A tyrosine on one strand of uracil phosphoribosyltransferase from Metamycoplasmataceae offered its ring to a whole cluster of binder side chains. Nearby lay a hydrophobic stretch of strand and a helical surface bearing arginines. The binder was a 69-residue helical minibinder.

Target sequence: MATIIKHPIINIKLDQLRNIKTNHSQFRSIMNDLAKLLIYPVLKNYETKKTPEISGTKKQYQSNIYDQPILLIPILRAGLGLLNGFSEILPEAKIGHIGLYRDENNQIKEYLYKLPEISKNAKVILLDPMLATGASLAIAIKKLNQEGFNDISVVTLIASEPGIKYIENIYPTVKIFSTALDPILNEKGYIIPGLGDAGDRLFGTK

Starting binder: DEEERKRRKKAEKQLIKLLKKIDDLFERFNEKDKGYISDEDYEQMDEVSEEMKEILKEFPELKDLLEIR

Predicted structure:
């Protein structure tokens, strides 16, 4: 099920990302801000556990602490832009990395797949600012499912309708969160208007 | 031929070096109680991963090194 997060401040920040005059330092800062704002809706149903009684200002009380482990996985390159905002709010979360590329036969291959030691009941949060065709994301989810991770949420900034439908058809239990739905993929599968190349914008490359 | 074999061996040595850098970055990203990723580590993760990707595009047979570690 896909959720499009609507908020006027998120819209302002997203429009700043779309602006070609936004330099790579500003782009990174704005992506960090958006990542932090997205934690709220993405984790609204996250269940905590209680400590034993501890001293409070007026009486003893039980504190809420993390229960289900959280695993943050940026899909490289551009997913790194959402990582720091999540990590700053969730210092207890573990971090993995997935790097994918297209080989000479136009098939998607991994060049990096590295996960920390963590319980398989962890809540996985895949970070990728743009969900276009969904091809790369589907491969990442397949590999995570094969390793026993079944609680997977995808956090993106801009998604295409075909990309969302593709993922939902293959992986109906995966939750997709985005801040915008751009209606068009061009003939090569690129989101229009999108953000341009988010990886290049994050790192100031061409 | 001999020239390609030399380039592949050089790329193999570089890939092994990059894999060691990835391990170090991975540990730094997962340091307990940090929650913060420095600009330097952020940039290094991008640079190392992009270089790994370029090596594997040129020499796909080196992907087996990713599994050994």
């Amino acid at each position: 099920m896909a959720t499009i997060i609507k908020h006027p401040i998120i819209n302002i920040k997203l429009d700043q990302l779309r602006n070609i005059k936004t330099n790579h330092s500003q782009f990174r800062s704005i992506m960090n801000d958006l990542a932090k704002l997205l934690i709220y809706p993405v984790l609204k149903n996250y269940e905590t556990k209680k400590t034993p009684e501890i001293s409070g200002t007026k009486k003893q009380y039980q504190s809420n602490i993390y229960d289900q482990p959280i695993l943050l996985i940026p899909i490289l390159r551009a997913g790194l832009g959402l990582l720091n905002g999540f990590s700053e709010i969730l210092p207890e979360a573990k971090i993995g990395h997935i790097g994918l590329y297209r080989d000479e036969n136009n098939q998607i291959k991994e060049y990096l797949y590295k996960l920390p030691e963590i319980s398989k009941n962890a809540k996985v949060i895949l970070l990728d600012p743009m969900l276009a065709t969904g091809a790369s994301l589907a491969i990442a989810i397949k590999k995570l499912n094969q390793e026993g991770f079944n609680d997977i949420s995808v956090v993106t900034l801009i998604a295409s309708e075909p990309g969302i439908k593709y993922i939902e058809n293959i992986y109906p239990t995966v939750k997709i969160f985005s801040t915008a739905l751009d209606p068009i993929l061009n003939e090569k599968g690129y989101i229009i208007p999108g953000l341009g190349d988010a990886g290049d914008r994050l790192f100031g490359t061409k | 031929d001999e020239e390609e074999r030399k380039r592949r061996k050089k790329a193999e040595k570089q890939l092994i070096k990059l894999l060691k850098k990835i391990d170090d970055l991975f540990e730094r990203f997962n340091e307990k109680d940090k929650g913060y990723i420095s600009d330097e580590d952020y940039e290094q993760m991008d640079e190392v991963s992009e270089e790994m990707k370029e090596i594997l595009k040129e020499f796909p047979e080196l992907k087996d090194l990713l599994e050994i570690r």

All structures and binding outcomes here were computational predictions, and none was measured.

That tyrosine, target Tyr111, met the binder's second and third helices. The second helix also reached target Arg28 and Arg77, while the first helix and following loop lay along target Ile95 and Asn84. Each step mutated the baseline, the best design so far.

Step 1, Asn30Tyr, was strongly disfavored by the calculation. In the first helix, binder Asn30 had packed against target Ile95 and hydrogen-bonded to its backbone. The variant could not be placed reliably, perhaps because a bulky ring could not replace a small amide so close to the target's main chain.

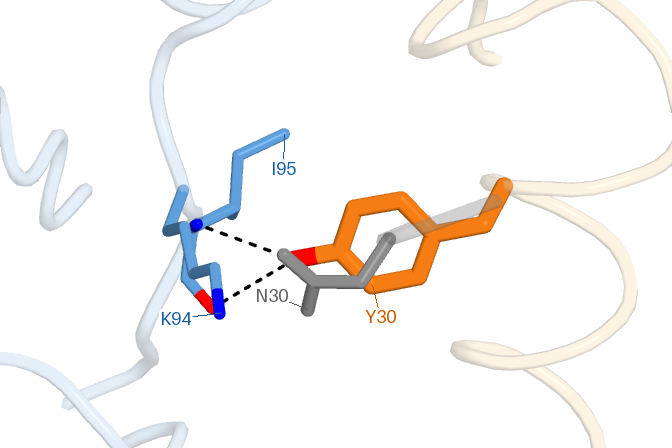
Asn30Tyr near target Lys94 and Ile95, with the old side chain gray, the new one orange and target residues blue. The close-ups each come from a single predicted structure, whose polar contacts are dashed; some don't hold up in repeat predictions, and the text doesn't count them.

Step 2, Phe26His/Ile37Gln/Tyr42Phe, was superior by the score and became the baseline. Binder His26 kept the old ring's contacts with target Lys114, Leu115 and Pro116. In the loop, Gln37 retained a backbone hydrogen bond to target Asn84 and packed there instead of on Leu83. In the second helix, Phe42 gave up the tyrosine's hydrogen bonds to the backbone of target Leu80 and Gly81, but lay against both, along with Arg28, Leu202 and Phe203. A plain ring may have suited this largely nonpolar hollow, though no single mutation could be credited.

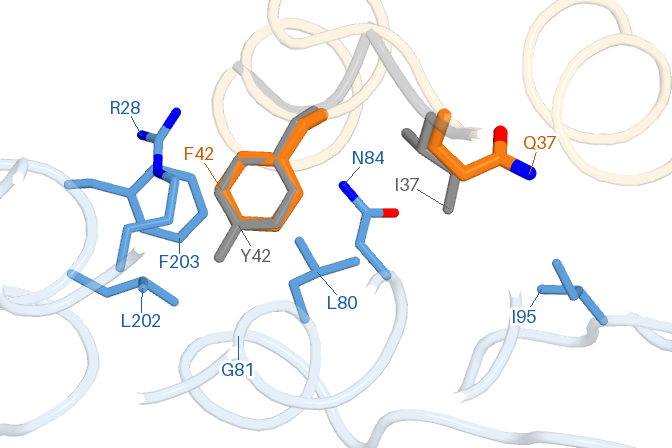
Tyr42Phe and Ile37Gln among target Arg28, Leu80, Gly81, Asn84, Leu202 and Phe203.

Step 3, Asp46Gly, left the score essentially unchanged, and the baseline stayed. Binder Asp46 had formed a salt bridge with target Arg77 and packed on Phe203, whereas glycine only grazed them. Binder Glu50, a helical turn away, picked up a bridge to Arg77, which may have compensated.

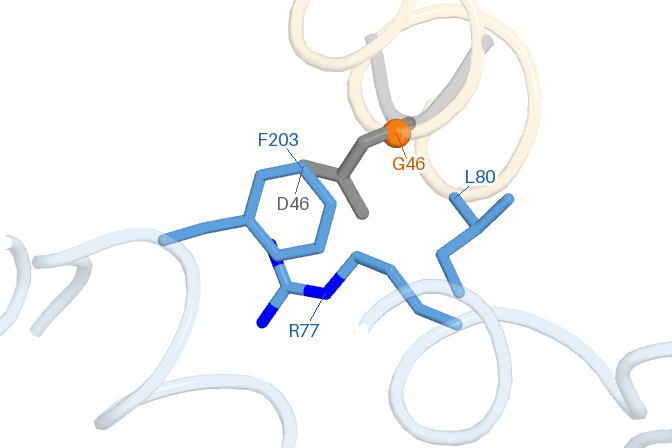
Asp46Gly beside target Arg77, Leu80 and Phe203.

Step 4, Phe29Ser/Phe42Trp/Pro60Ala, proved far inferior by the score. Binder Phe29, in the first helix, had covered target Leu83, Ile95 and His97, but serine reached only Ile95. Trp42 kept most of the hollow's contacts, and position 60 had scarcely met the target. Uncovering the hydrophobic patch was a plausible cause, although the larger tryptophan might also have contributed.

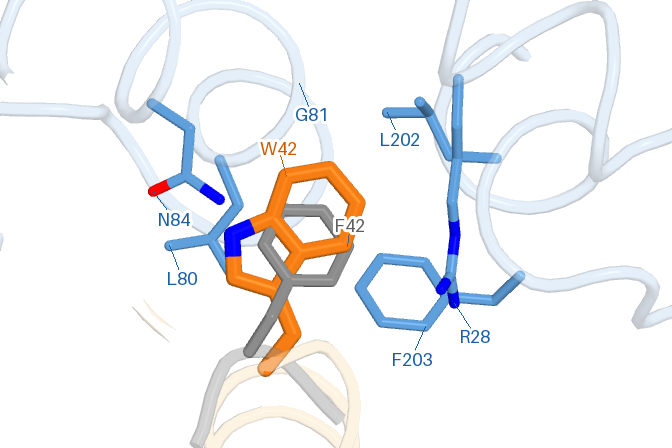
Phe42Trp among target Arg28, Leu80, Leu202 and Phe203.

For step 5, Phe42Asn, the calculation showed no real preference, so Phe42 remained. Asparagine gave up most of the ring's packing but hydrogen-bonded to target Asn84 and the Leu80 backbone, and binder Asp39 also bonded to Asn84. The hollow apparently accepted polar bonding in exchange for nonpolar contact.

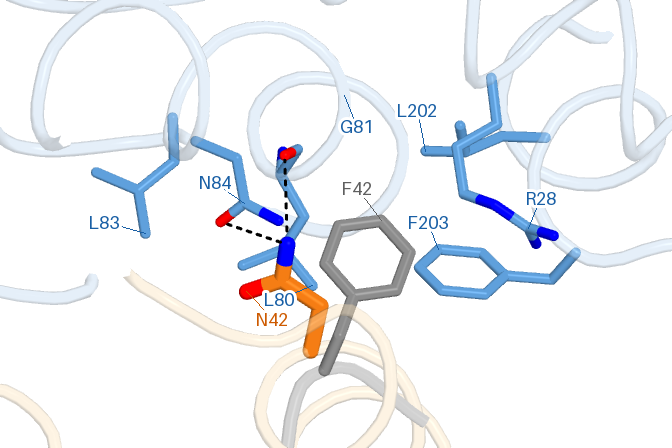
Phe42Asn near target Leu80, Asn84 and Phe203.

The calculation heavily disfavored step 6, Met45Tyr. In the second helix, binder Met45 had rested on target Leu76, Leu80 and His97. Tyrosine gained a hydrogen bond to His97 and reached Leu112, but left Leu80, while binder Glu50 lost its packing on target Arg77. A flexible chain probably fitted here better than a rigid ring.

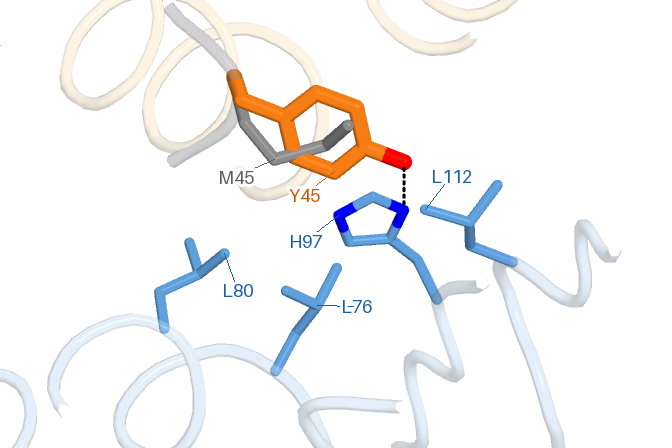
Met45Tyr among target Leu76, Leu80, His97 and Leu112.

Step 7, Tyr36Val, was favored by the calculation and was carried into the baseline. Tyr36 in the binder's loop had only brushed target Glu88, whereas valine packed against it. Farther away, binder Glu50 gained a salt bridge to target Arg77. The compact, branched side chain may have helped the loop settle.

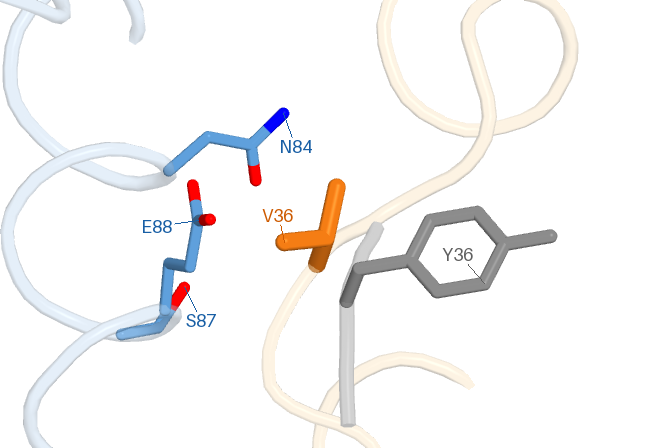
Tyr36Val beside target Asn84, Ser87 and Glu88.

Step 8, Glu67Lys, scored about level with the baseline and was not kept. Neither side chain, near the binder's C-terminus, made lasting contact with the target, which probably explained why reversing the charge mattered so little.

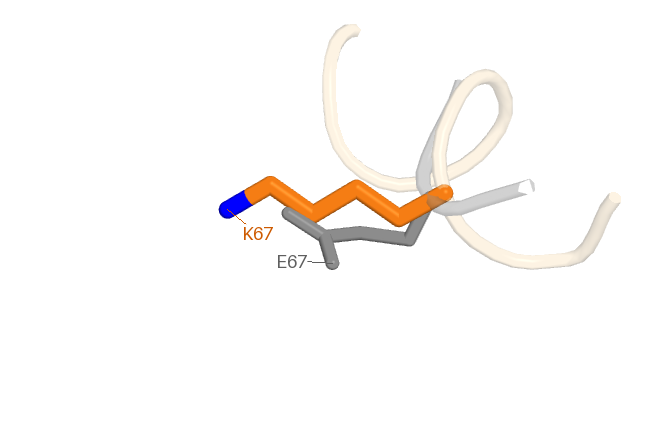
Glu67Lys, with no target residue close enough to be drawn.

Step 9, Asp46Gly/Lys53Pro/Lys63Glu, was neither favored nor disfavored, leaving the baseline in place. Gly46 again lost the bridge to target Arg77, while Pro53 touched target Tyr101 and Tyr111 as lysine had. In the third helix, previously idle position 63 gained a hydrogen bond to target Tyr101 and a salt bridge to Lys109. These gains may have offset losses, including the packing of binder Ser49 and Leu66 on Tyr111.

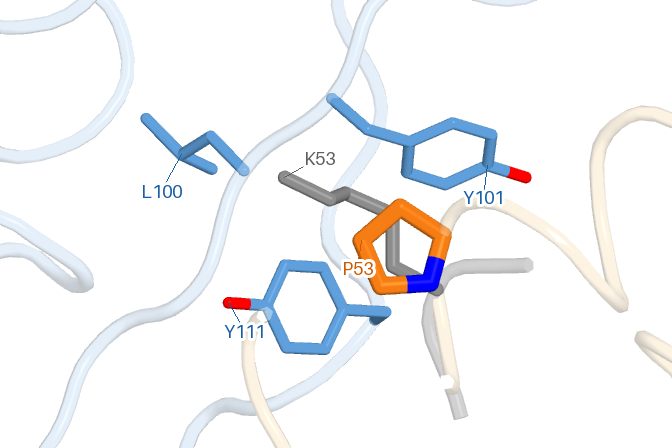
Lys53Pro beside target Leu100, Tyr101 and Tyr111.

Step 10, Phe29Leu, was inferior by the score. Leucine held target Ile95 but missed Leu83 and His97, and binder Gly35 lost its backbone hydrogen bond with target Glu88. This lone mutation suggested that hydrophobicity was not enough: the patch seemed to need the ring's breadth.

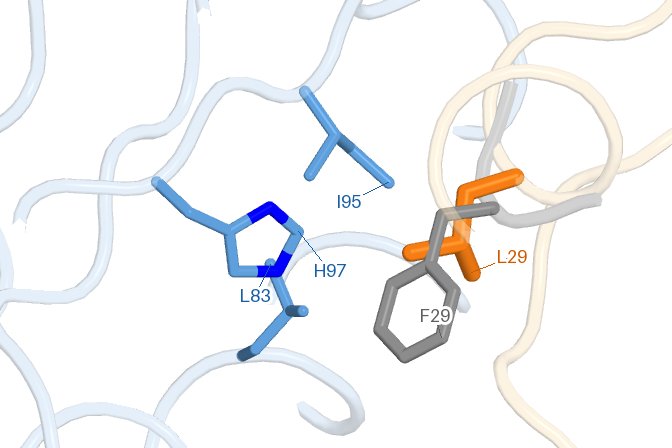
Phe29Leu against target Leu83, Ile95 and His97.

Step 11, Phe29Leu/Asp33Asn/Asp46Asn, was also disfavored. Binder Leu29 made only glancing contact with target Ile95 and His97. Asn33 removed a like-charge pairing with target Glu92, and Asn46 reduced the Arg77 salt bridge to a hydrogen bond. Whatever that relief of repulsion was worth, it did not rescue a design carrying Leu29.

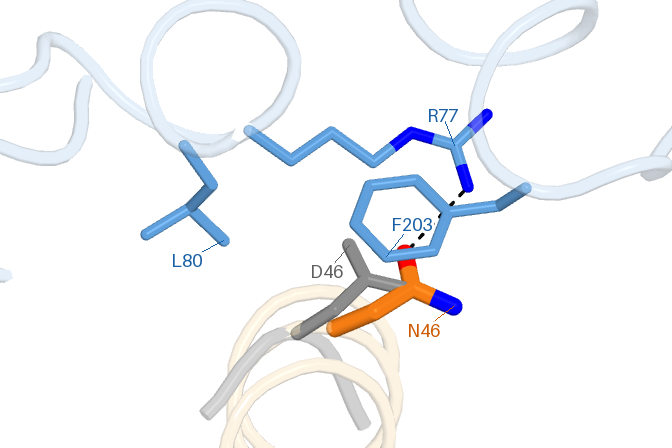
Asp46Asn near target Arg77, Leu80 and Phe203.

By the score, step 12, Gly35Leu/Val36Leu/Glu50Leu, was markedly inferior. Binder Gly35 had made backbone hydrogen bonds with target Ser87 and Glu88. These vanished, Leu36 hardly reached Glu88, and binder Gln37 let go of target Asn84. Glycine can adopt backbone angles that are costly for leucine, so the loop may have been distorted. Leu50 also lost the salt bridge to target Arg77, so the blame could not be assigned.

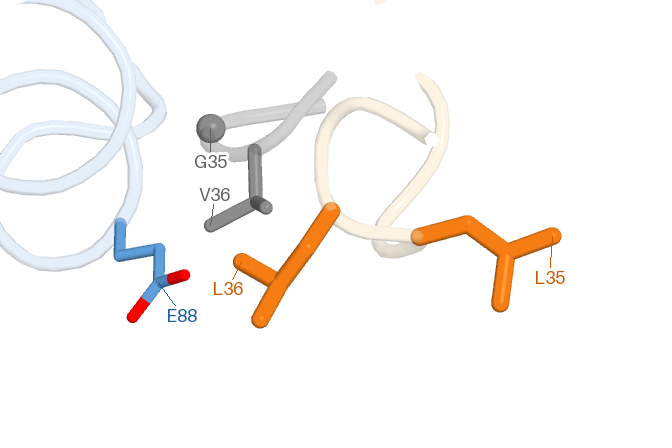
Gly35Leu and Val36Leu near target Glu88, with the old binder laid onto the new pose.

Step 13, Met45Glu/Lys57Arg/Leu66Val, was sharply disfavored by the calculation. Binder Met45 had contacted target Leu80 and His97, Lys57 had met Tyr101, and Leu66 had met Tyr111. With no trustworthy pose, the cause remained uncertain, but placing a carboxylate against leucines was a likely burden.

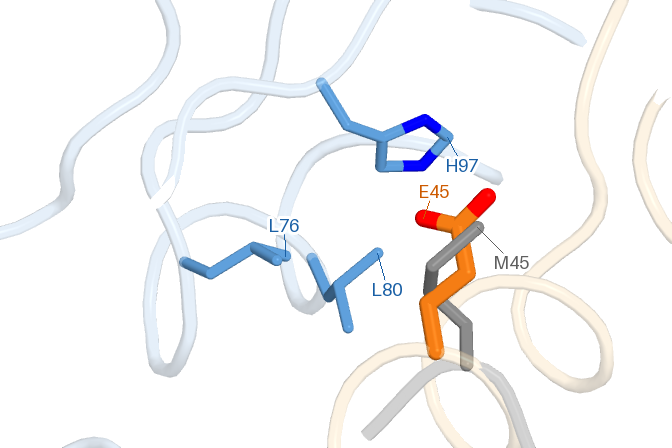
Met45Glu near target Leu76, Leu80 and His97, with the variant laid onto the earlier design's pose.

Step 14, Lys53Pro, came out inferior by the score. Proline still touched target Tyr101 and Tyr111, but distant contacts slipped: binder Phe29 left target Leu83, and Gly35 lost its bond with Glu88. Lacking a backbone NH, proline may have disturbed the second helix, a cost the accompanying mutations in step 9 could have masked.

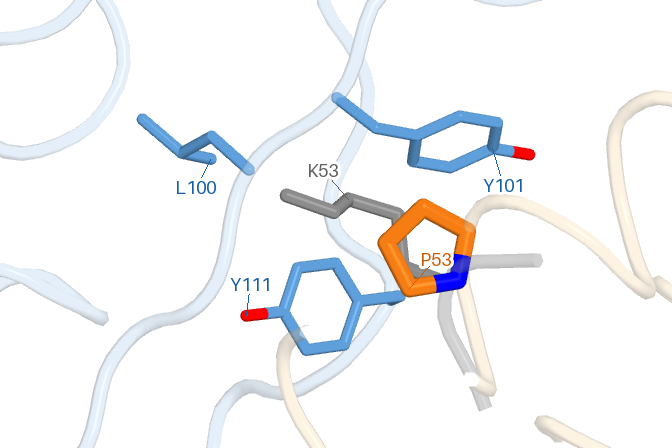
Lys53Pro alone, next to target Leu100, Tyr101 and Tyr111.

The calculation strongly disfavored step 15, Phe29Tyr/Phe42Val/Lys53Met. Binder Tyr29 and Met53 kept their predecessors' partners, while Val42 held target Leu80 and Phe203 but lost Arg28. Binder Gly35 also lost its bonds to target Ser87 and Glu88. Valine offered neither a ring's reach nor asparagine's hydrogen bonds, although the added hydroxyl at position 29 could equally have displaced the loop.

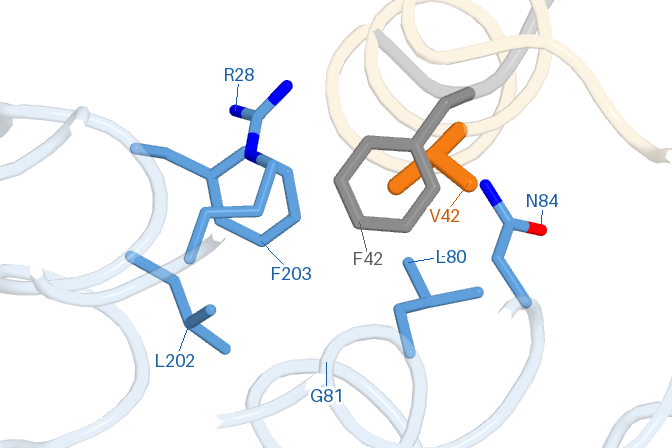
Phe42Val among target Arg28, Leu80 and Phe203.

Step 16, Ile22Lys/Asp23Phe/Phe42Leu, was far inferior by the score. Binder Ile22 had packed on target Leu112, Asp23 had paired with Lys114, and Phe42 had occupied the hollow. No dependable complex emerged to separate the effects, but the first two mutations plausibly mismatched both partners, offering a charge to leucine and a neutral ring to lysine.

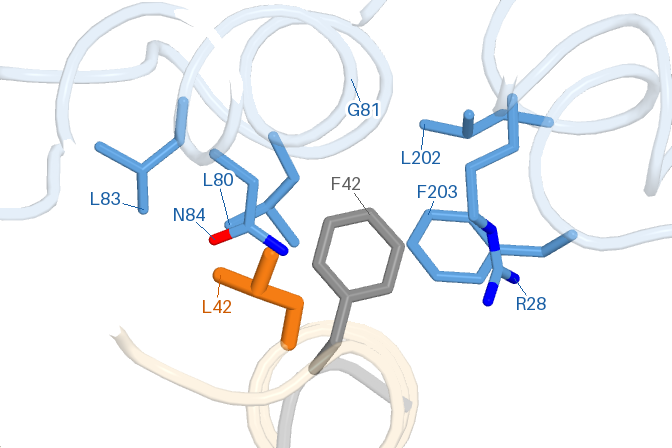
Phe42Leu near target Arg28, Leu80 and Phe203, with the variant laid onto the earlier design's pose.

The best design overall came from step 7 and carried Phe26His/Tyr36Val/Ile37Gln/Tyr42Phe. It was superior to the start by the score, and its interface was predicted with confidence.

Final binder: DEEERKRRKKAEKQLIKLLKKIDDLHERFNEKDKGVQSDEDFEQMDEVSEEMKEILKEFPELKDLLEIR

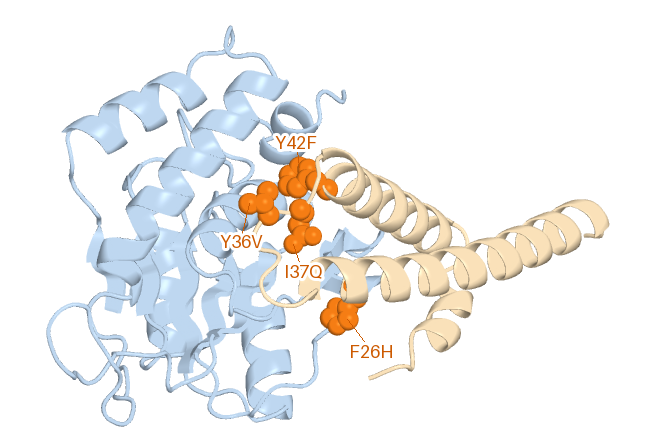
The final complex, with the target pale blue, the binder pale orange and side chains that differ from the start as orange spheres.

For this target, the predictions favored a broad phenylalanine at binder position 29 over target Leu83, Ile95 and His97, a small amide at 30 beside the Ile95 backbone, and flexible methionine at 45 against Leu80. The best loop paired Gly35 with compact Val36 and Gln37, running along target Asn84, Ser87 and Glu88. Binder position 42 accepted either phenylalanine or hydrogen-bonding asparagine. The favored design also presented acids to target Arg28, Arg77 and Lys114, though binder Asp46 was dispensable, and kept nonpolar contact with target Tyr111 and Leu112. The predictions argued against tyrosine at binder positions 30 or 45, a smaller side chain at 29, and proline alone at 53. Replacing Gly35 or charging positions 22 or 45 also looked risky, but those mutations were tested only in combination.